# Nanobody mutants against an Oscillospiraceae phosphopantetheine attachment site

The target was a phosphopantetheine attachment site from Oscillospiraceae.

Target sequence: MVNKDIEIIIEKVKEIIVDVADFELNVNDIQNGKDSIKNLGLNSLGIIRMLVGIEKEFDVEIDLEETESDILASVEQLSLHILNLKHDL

Starting nanobody, numbered sequentially along the chain: QVQLQESGGGLVQAGGSLRLSCAASGSNFKILAAGWYRQAPGKLRELVAAIIGDVFIMYADSVKGRFTISRDNAKNTVYLQMNSLKAEDTAVYYCNAVVTRRGELEEYWGQGTQVTVSS

Structure prediction before any mutation:
């Protein structure tokens, strides 16, 4: 159940990343683990556009100033944060 | 409107250090993300360092351990401390900021500051 939900979120997050990237990037080449977002080479606008796209896709709000964990450390961490935001609704 | 102004570039010998500053001015804005980019002649502009919010920091592999990005929110200023400079760091360095004004995202670029590292 939870594993299936997070896998769906992970795939959507990767699609959003590909959409905001200024360069050729394949969903299948995006890693889930440590430093997976930081190592993509997105610029600052790309990262902010990714976050806005996530807020729209999942109908959640992401507050970088109030988020304690480093949710941008990995696709997995970002997706877990999204899942938690959806359950709190 | 928001305006970004870089300073601190110049000529430096290899192994030396420079500190770039990017001052943001304007009214009723908040910086969500800022970064430093560079472009050498004949090359594409590339990310050097970015800071997202106050805590999420990214560096290009070629500068890790040598460059440090930081921000001073009270001054709306973003810094790039560049240590152990190499000839390959020679480029025009641009400041970039993504801000929010009245709930909308706006992106701004500075004019650029030349960094030249002599061997």
């Amino acid at each position: 159940m939870v594993n299936k939900d997070i896998e769906i979120i992970i795939e959507k997050v990767k699609e959003i990343i590909v959409d905001v990237a200024d360069f050729e990037l394949n969903v299948n080449d995006i890693q889930n683990g440590k430093d997976s977002i930081k190592n993509l080479g997105l610029n600052s606008l790309g990262i902010i556009r990714m976050l806005v796209g996530i807020e729209k896709e999942f109908d959640v709000e992401i507050d970088l100033e109030e988020t304690e964990s480093d949710i941008l450390a990995s696709v997995e961490q970002l997706s877990l944060h999204i899942l938690n935001l959806k359950h709190d609704l | 409107q928001v305006q970004l102004q870089e300073s601190g570039g110049g000529l430096v010998q290899a192994g030396g250090s420079l500190r770039l500053s990017c001052a943001a001015s304007g009214s009723n804005f908040k910086i969500l993300a800022a970064g430093w980019y560079r472009q050498a002649p004949g090359k594409l502009r590339e990310l050097v360092a970015a800071i997202i919010g106050d805590v999420f920091i990214m560096y290009a592999d070629s500068v890790k351990g040598r460059f440090t990005i930081s921000r001073d929110n009270a001054k709306n200023t973003v810094y790039l401390q560049m240590n152990s400079l190499k000839a390959e760091d020679t480029a025009v360095y641009y400041c970039n900021a993504v801000v929010t004004r009245r709930g909308e995202l706006e992106e701004y670029w500075g004019q650029g500051t030349q960094v030249t590292v002599s061997s």

All structures and binding effects here are computed estimates that would need to be confirmed by experiment.

## L32M + G35L

The CDR1 mutant L32M + G35L came out behind the starting nanobody in the prediction. Methionine offered a more flexible hydrophobic side chain at 32, and leucine added bulk at 35. Neither sequence could be placed reliably on the target, so contacts could not explain the result. The starting nanobody remained the parent, the best design so far.

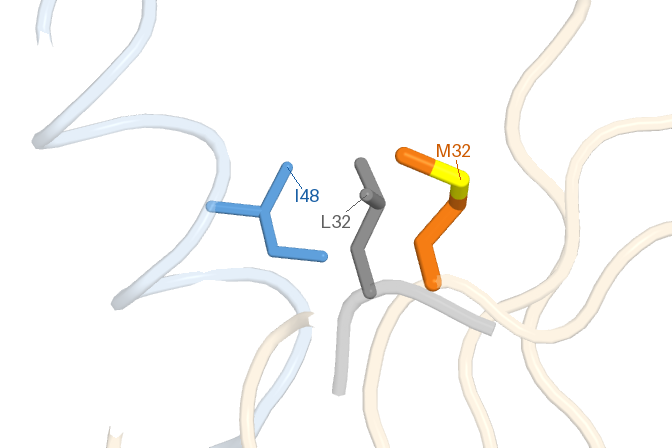
Nanobody change L32M near target I48, with the old side chain in gray, the new one in orange and target residues in blue. The close-ups each come from a single predicted structure, whose polar contacts are dashed; the description keeps to bonds found in a majority of the models.

## A33G + I52M

The prediction put A33G + I52M behind the parent. The pair removed a methyl group in CDR1 and replaced a branched CDR2 side chain with a linear one. The binding position stayed uncertain.

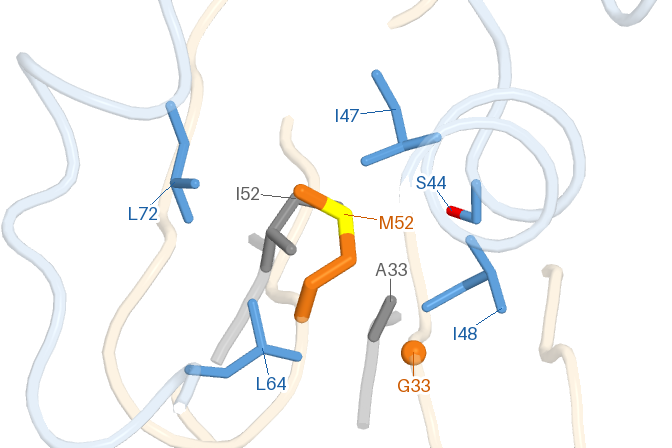
I52M and A33G with target S44, I47, I48, L64 and L72.

## A33V + F56W

A33V + F56W came out behind in the prediction. Both changes enlarged hydrophobic side chains, in CDR1 and CDR2 respectively, without establishing a dependable pose.

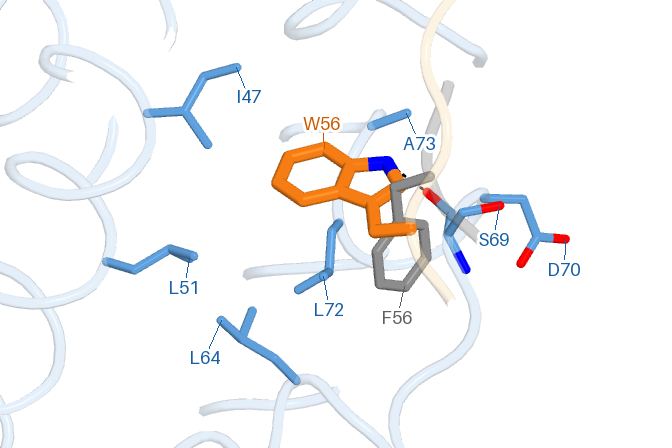
F56W with target residues including I47, L51, L64 and L72.

## F56W + L105Q

With F56W + L105Q, the nanobody fell behind the parent in the prediction. Tryptophan was now paired with a polar replacement for a CDR3 leucine, and no trustworthy contacts emerged to distinguish their effects.

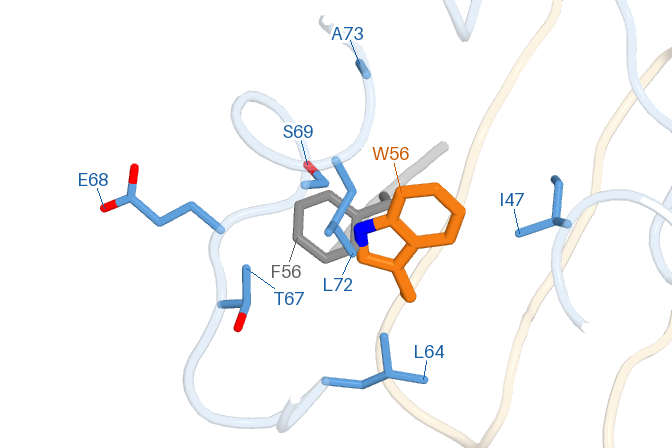
F56W with target residues including I47, L64, S69 and L72.

## K30L + L32R

K30L + L32R finished behind the parent in the prediction. It effectively moved a positive charge two places along CDR1, leaving the orientation on the target unresolved.

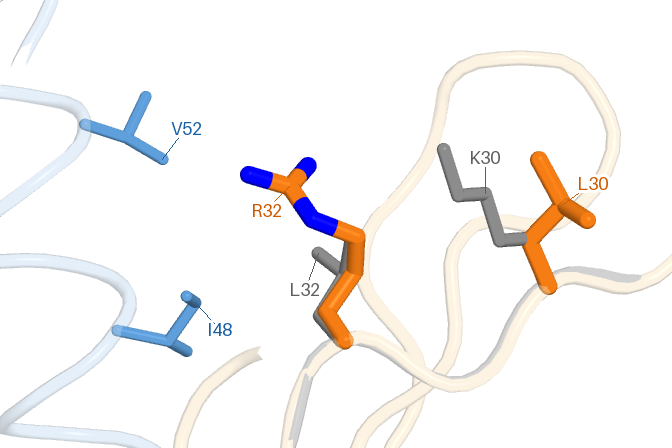
L32R and K30L near target I48 and V52, with the old nanobody laid onto the new pose.

## L32F + F56I

The prediction placed L32F + F56I behind the parent. CDR1 gained an aromatic ring and CDR2 lost one, but the model was too uncertain to show what either change did.

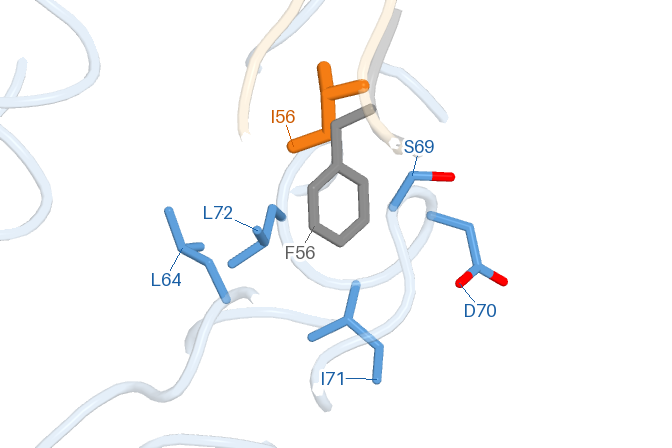
F56I with target L64, S69, D70, I71 and L72.

## F56N + I57T

The CDR2 mutant F56N + I57T came out behind in the prediction. Two adjacent hydrophobic residues became smaller and polar, and no reliable complex formed.

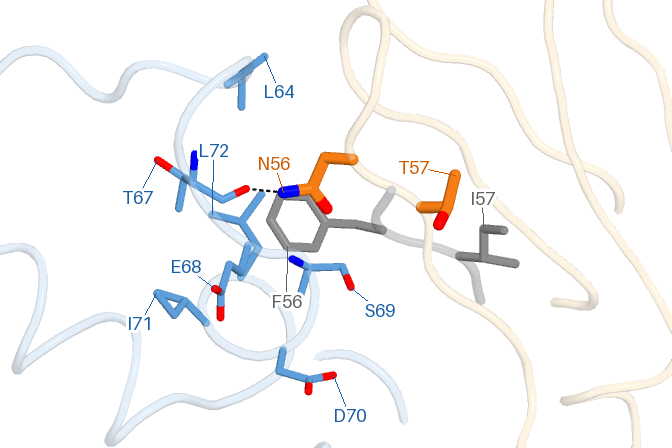
F56N and I57T with target L64 and residues T67 to L72.

## G53S + E107P

G53S + E107P ended up behind the parent in the prediction. Serine replaced a flexible CDR2 glycine, while proline removed a charge and constrained the CDR3 backbone. The pose remained undetermined.

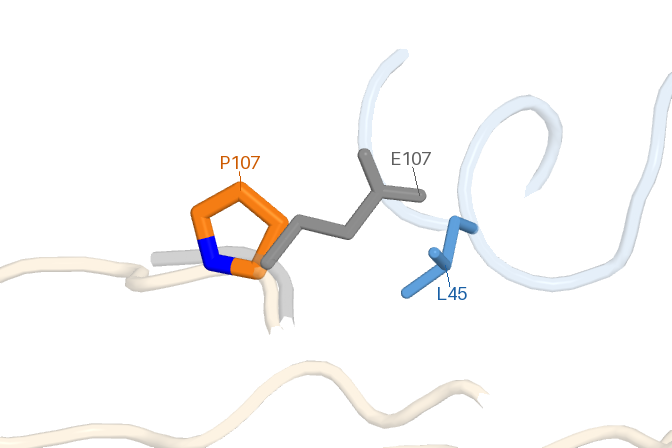
E107P near target L45, with the old nanobody laid onto the new pose.

## F56Y + E107K

In the prediction, F56Y + E107K came out behind. Adding a hydroxyl to the CDR2 ring and reversing a CDR3 charge yielded no interpretable interface, so the parent was kept.

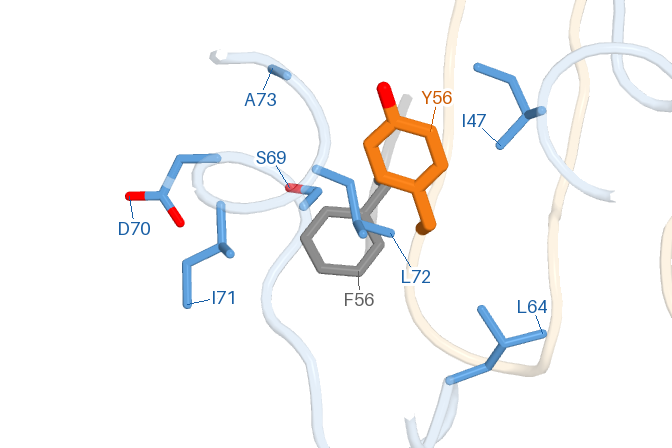
F56Y with target residues including I47, L64, D70 and L72.

## L32V + L105V

L32V + L105V came out ahead in the prediction and became the parent. Where the leucine version had lacked a credible pose, V32 in CDR1 and V105 in CDR3 both rested against I48, on a helix of the target.

Valine is one carbon shorter than leucine and branches closer to the backbone. The compact side chains may have let both loops close around the same hydrophobic residue, although their separate contributions were not tested.

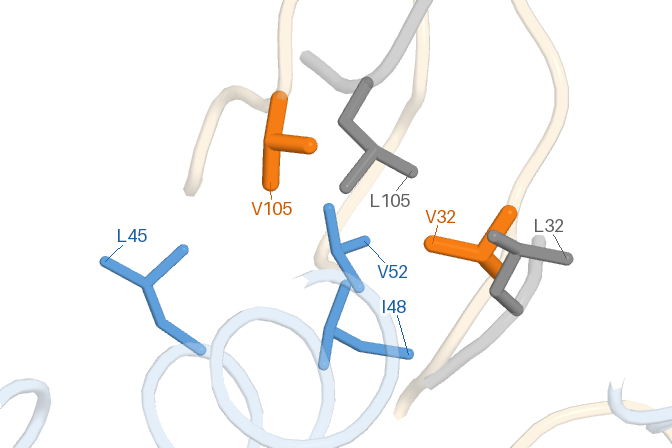
L105V and L32V with target L45, I48 and V52.

## D54P + M58L

The prediction put the CDR2 mutant D54P + M58L ahead, and both changes were carried forward. D54 had made a backbone-to-backbone hydrogen bond with target L64, but it also lay against target E65, bringing two negative charges together. P54 lost the hydrogen bond and packed against both loop residues, so relief of charge repulsion may have outweighed that loss. Meanwhile, M58 had only grazed target K38 and I47, whereas L58 settled against K38, whose long hydrocarbon stem can suit a leucine.

The pose also shifted. Nanobody K30 switched its salt bridge from target E65 to D63, while nanobody V55 and F56 gained packing against target D70 and K38, respectively. Nanobody Y37 lost a hydrogen bond to the target S44 backbone, and nanobody I52 lost its packing with target L72. The predicted gain could not be assigned to one change.

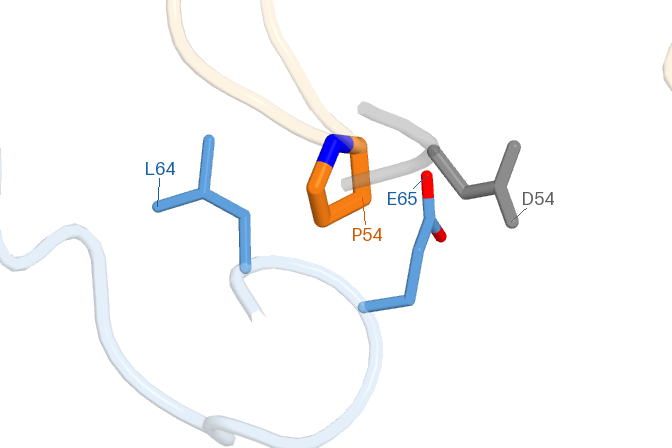
D54P with target L64 and E65.

## I52V + G53I

I52V + G53I fell far behind in the prediction and was discarded. In the parent's CDR2, I52 had packed against target S44 and I47, and G53 had lightly touched target L64 and E65. The mutant no longer had a well-defined pose. Isoleucine may have crowded that target loop or disfavored a backbone shape open to glycine, but this pair alone could not separate that effect from the shortening at 52.

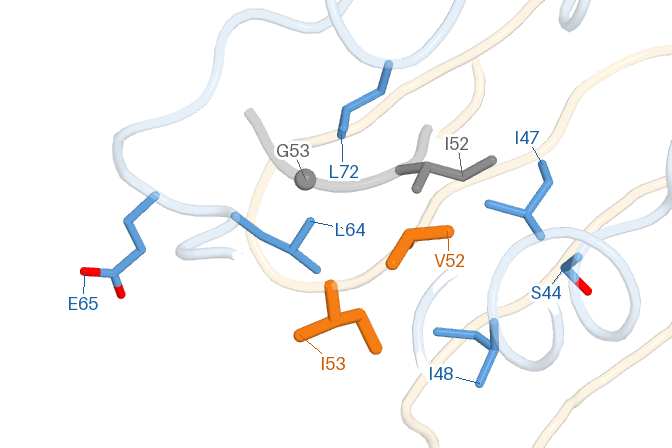
I52V and G53I with target S44, I47, I48, L64, E65 and L72.

## A34M + T100L

A34M + T100L moved ahead in the prediction and became the parent. Position 34 in CDR1 made no consistent target contact as either alanine or methionine. In CDR3, T100 had also lacked one, and L100 only brushed target V52. Nanobody A33 lost its packing against target I48.

These contacts did little to explain the gain. The larger hydrophobic residues may have supported the nanobody's own loops.

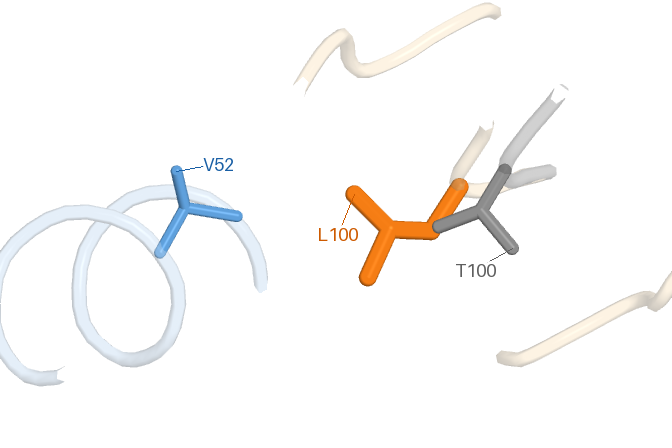
T100L near target V52.

## I52V + V55K

The CDR2 mutant I52V + V55K came out ahead of the parent in the prediction, and both changes were retained. V52 kept the packing that I52 had made with target S44 and I47 and added I48, suggesting that a shorter side chain fitted this helical surface well. K55 preserved the contact of V55 with target D70 and added a hydrogen bond to the target E68 backbone. A long, positively charged side chain plausibly suited this acidic loop.

Neither change was isolated. However, valine was evidently tolerated at 52 here, which pointed to G53I as the likelier cause of the earlier loss with I52V + G53I.

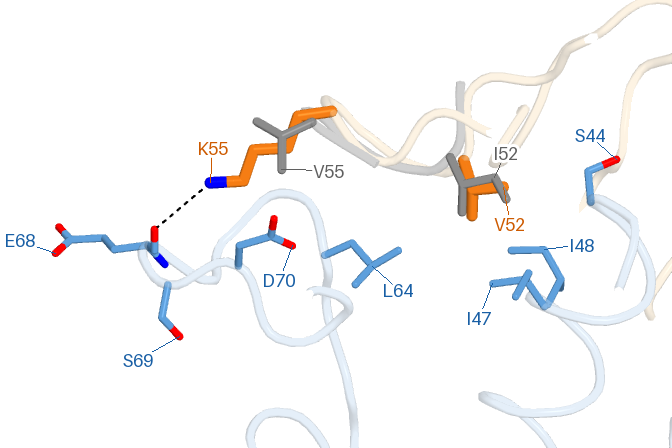
I52V and V55K with target residues including S44, I47, I48, E68 and D70.

## L58G + E107V

The prediction left L58G + E107V far behind, and the parent was kept. L58 in CDR2 had packed against target K38 and N43, and E107 in CDR3 against target L45. The mutant could not be positioned with confidence.

Glycine removed the side chain at 58, while valine shortened the reach at 107 and removed its charge. Either could have undermined the interface.

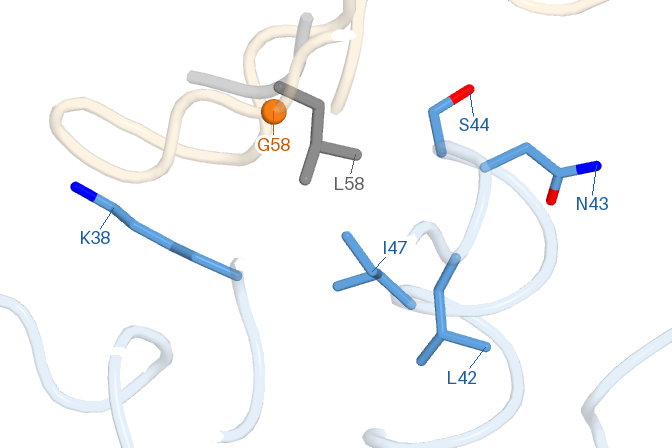
L58G with target K38, L42, N43, S44 and I47.

## G53L + L58V

The CDR2 mutant G53L + L58V came out far behind in the prediction and was discarded. G53 had grazed target L64 and E65, while the much larger L53 only grazed L64. V58 replaced the packing of L58 against target K38 and N43 with faint contacts to K38, L42 and I47. Nanobody V52 also lost its packing with target I48, as did nanobody K55 with target D70.

Bulk at 53 may have displaced CDR2, and valine may have been too short at 58. Their effects could not be separated.

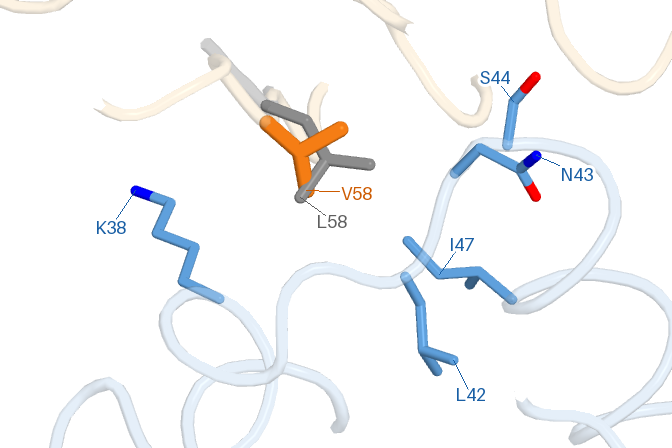
L58V with target K38, L42, N43, S44 and I47.

## The resulting design

The best design carried L32V + A34M + I52V + D54P + V55K + M58L + T100L + L105V. It came out far ahead of the starting nanobody in the prediction, with moderate confidence in its modelled interface.

Final sequence: QVQLQESGGGLVQAGGSLRLSCAASGSNFKIVAMGWYRQAPGKLRELVAAIVGPKFILYADSVKGRFTISRDNAKNTVYLQMNSLKAEDTAVYYCNAVVLRRGEVEEYWGQGTQVTVSS

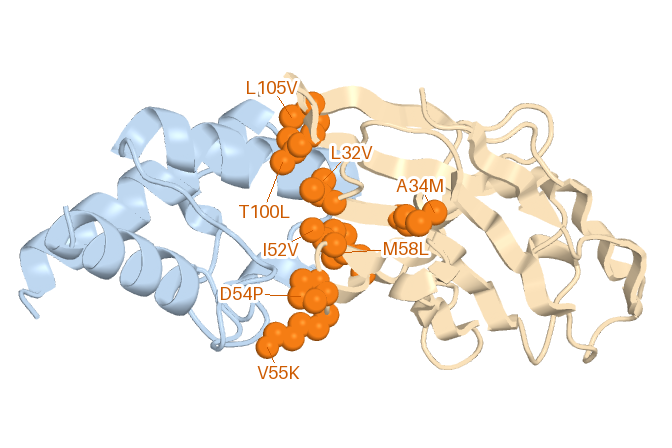
The final complex, with the target in pale blue, the nanobody in pale orange and side chains that differ from the start as orange spheres.

## What the predictions favor against this target

The predictions favored compact hydrophobic side chains on the target helix running through S44, L45, I47 and I48. Nanobody V32, V52, V98 and V105 all met target I48. Beside them, nanobody F56 packed against target I37, K38, I47 and L72, nanobody L58 against target K38 and N43, and nanobody E107 against target L45. Framework L47 also rested on target N43.

At the target's acidic loop, the predictions favored neutral or positive partners. Nanobody P54 lay against target L64 and E65, nanobody K55 engaged the target E68 backbone and D70, and framework R71 formed a salt bridge with target E65.

The predictions argued against a negative charge at nanobody position 54, bulk at 53 and side chains shorter than leucine at 58. Every mutant replacing F56 or E107 also came out behind, though mostly without reliable poses. Because all changes were made in pairs, these preferences for individual positions remain inferences.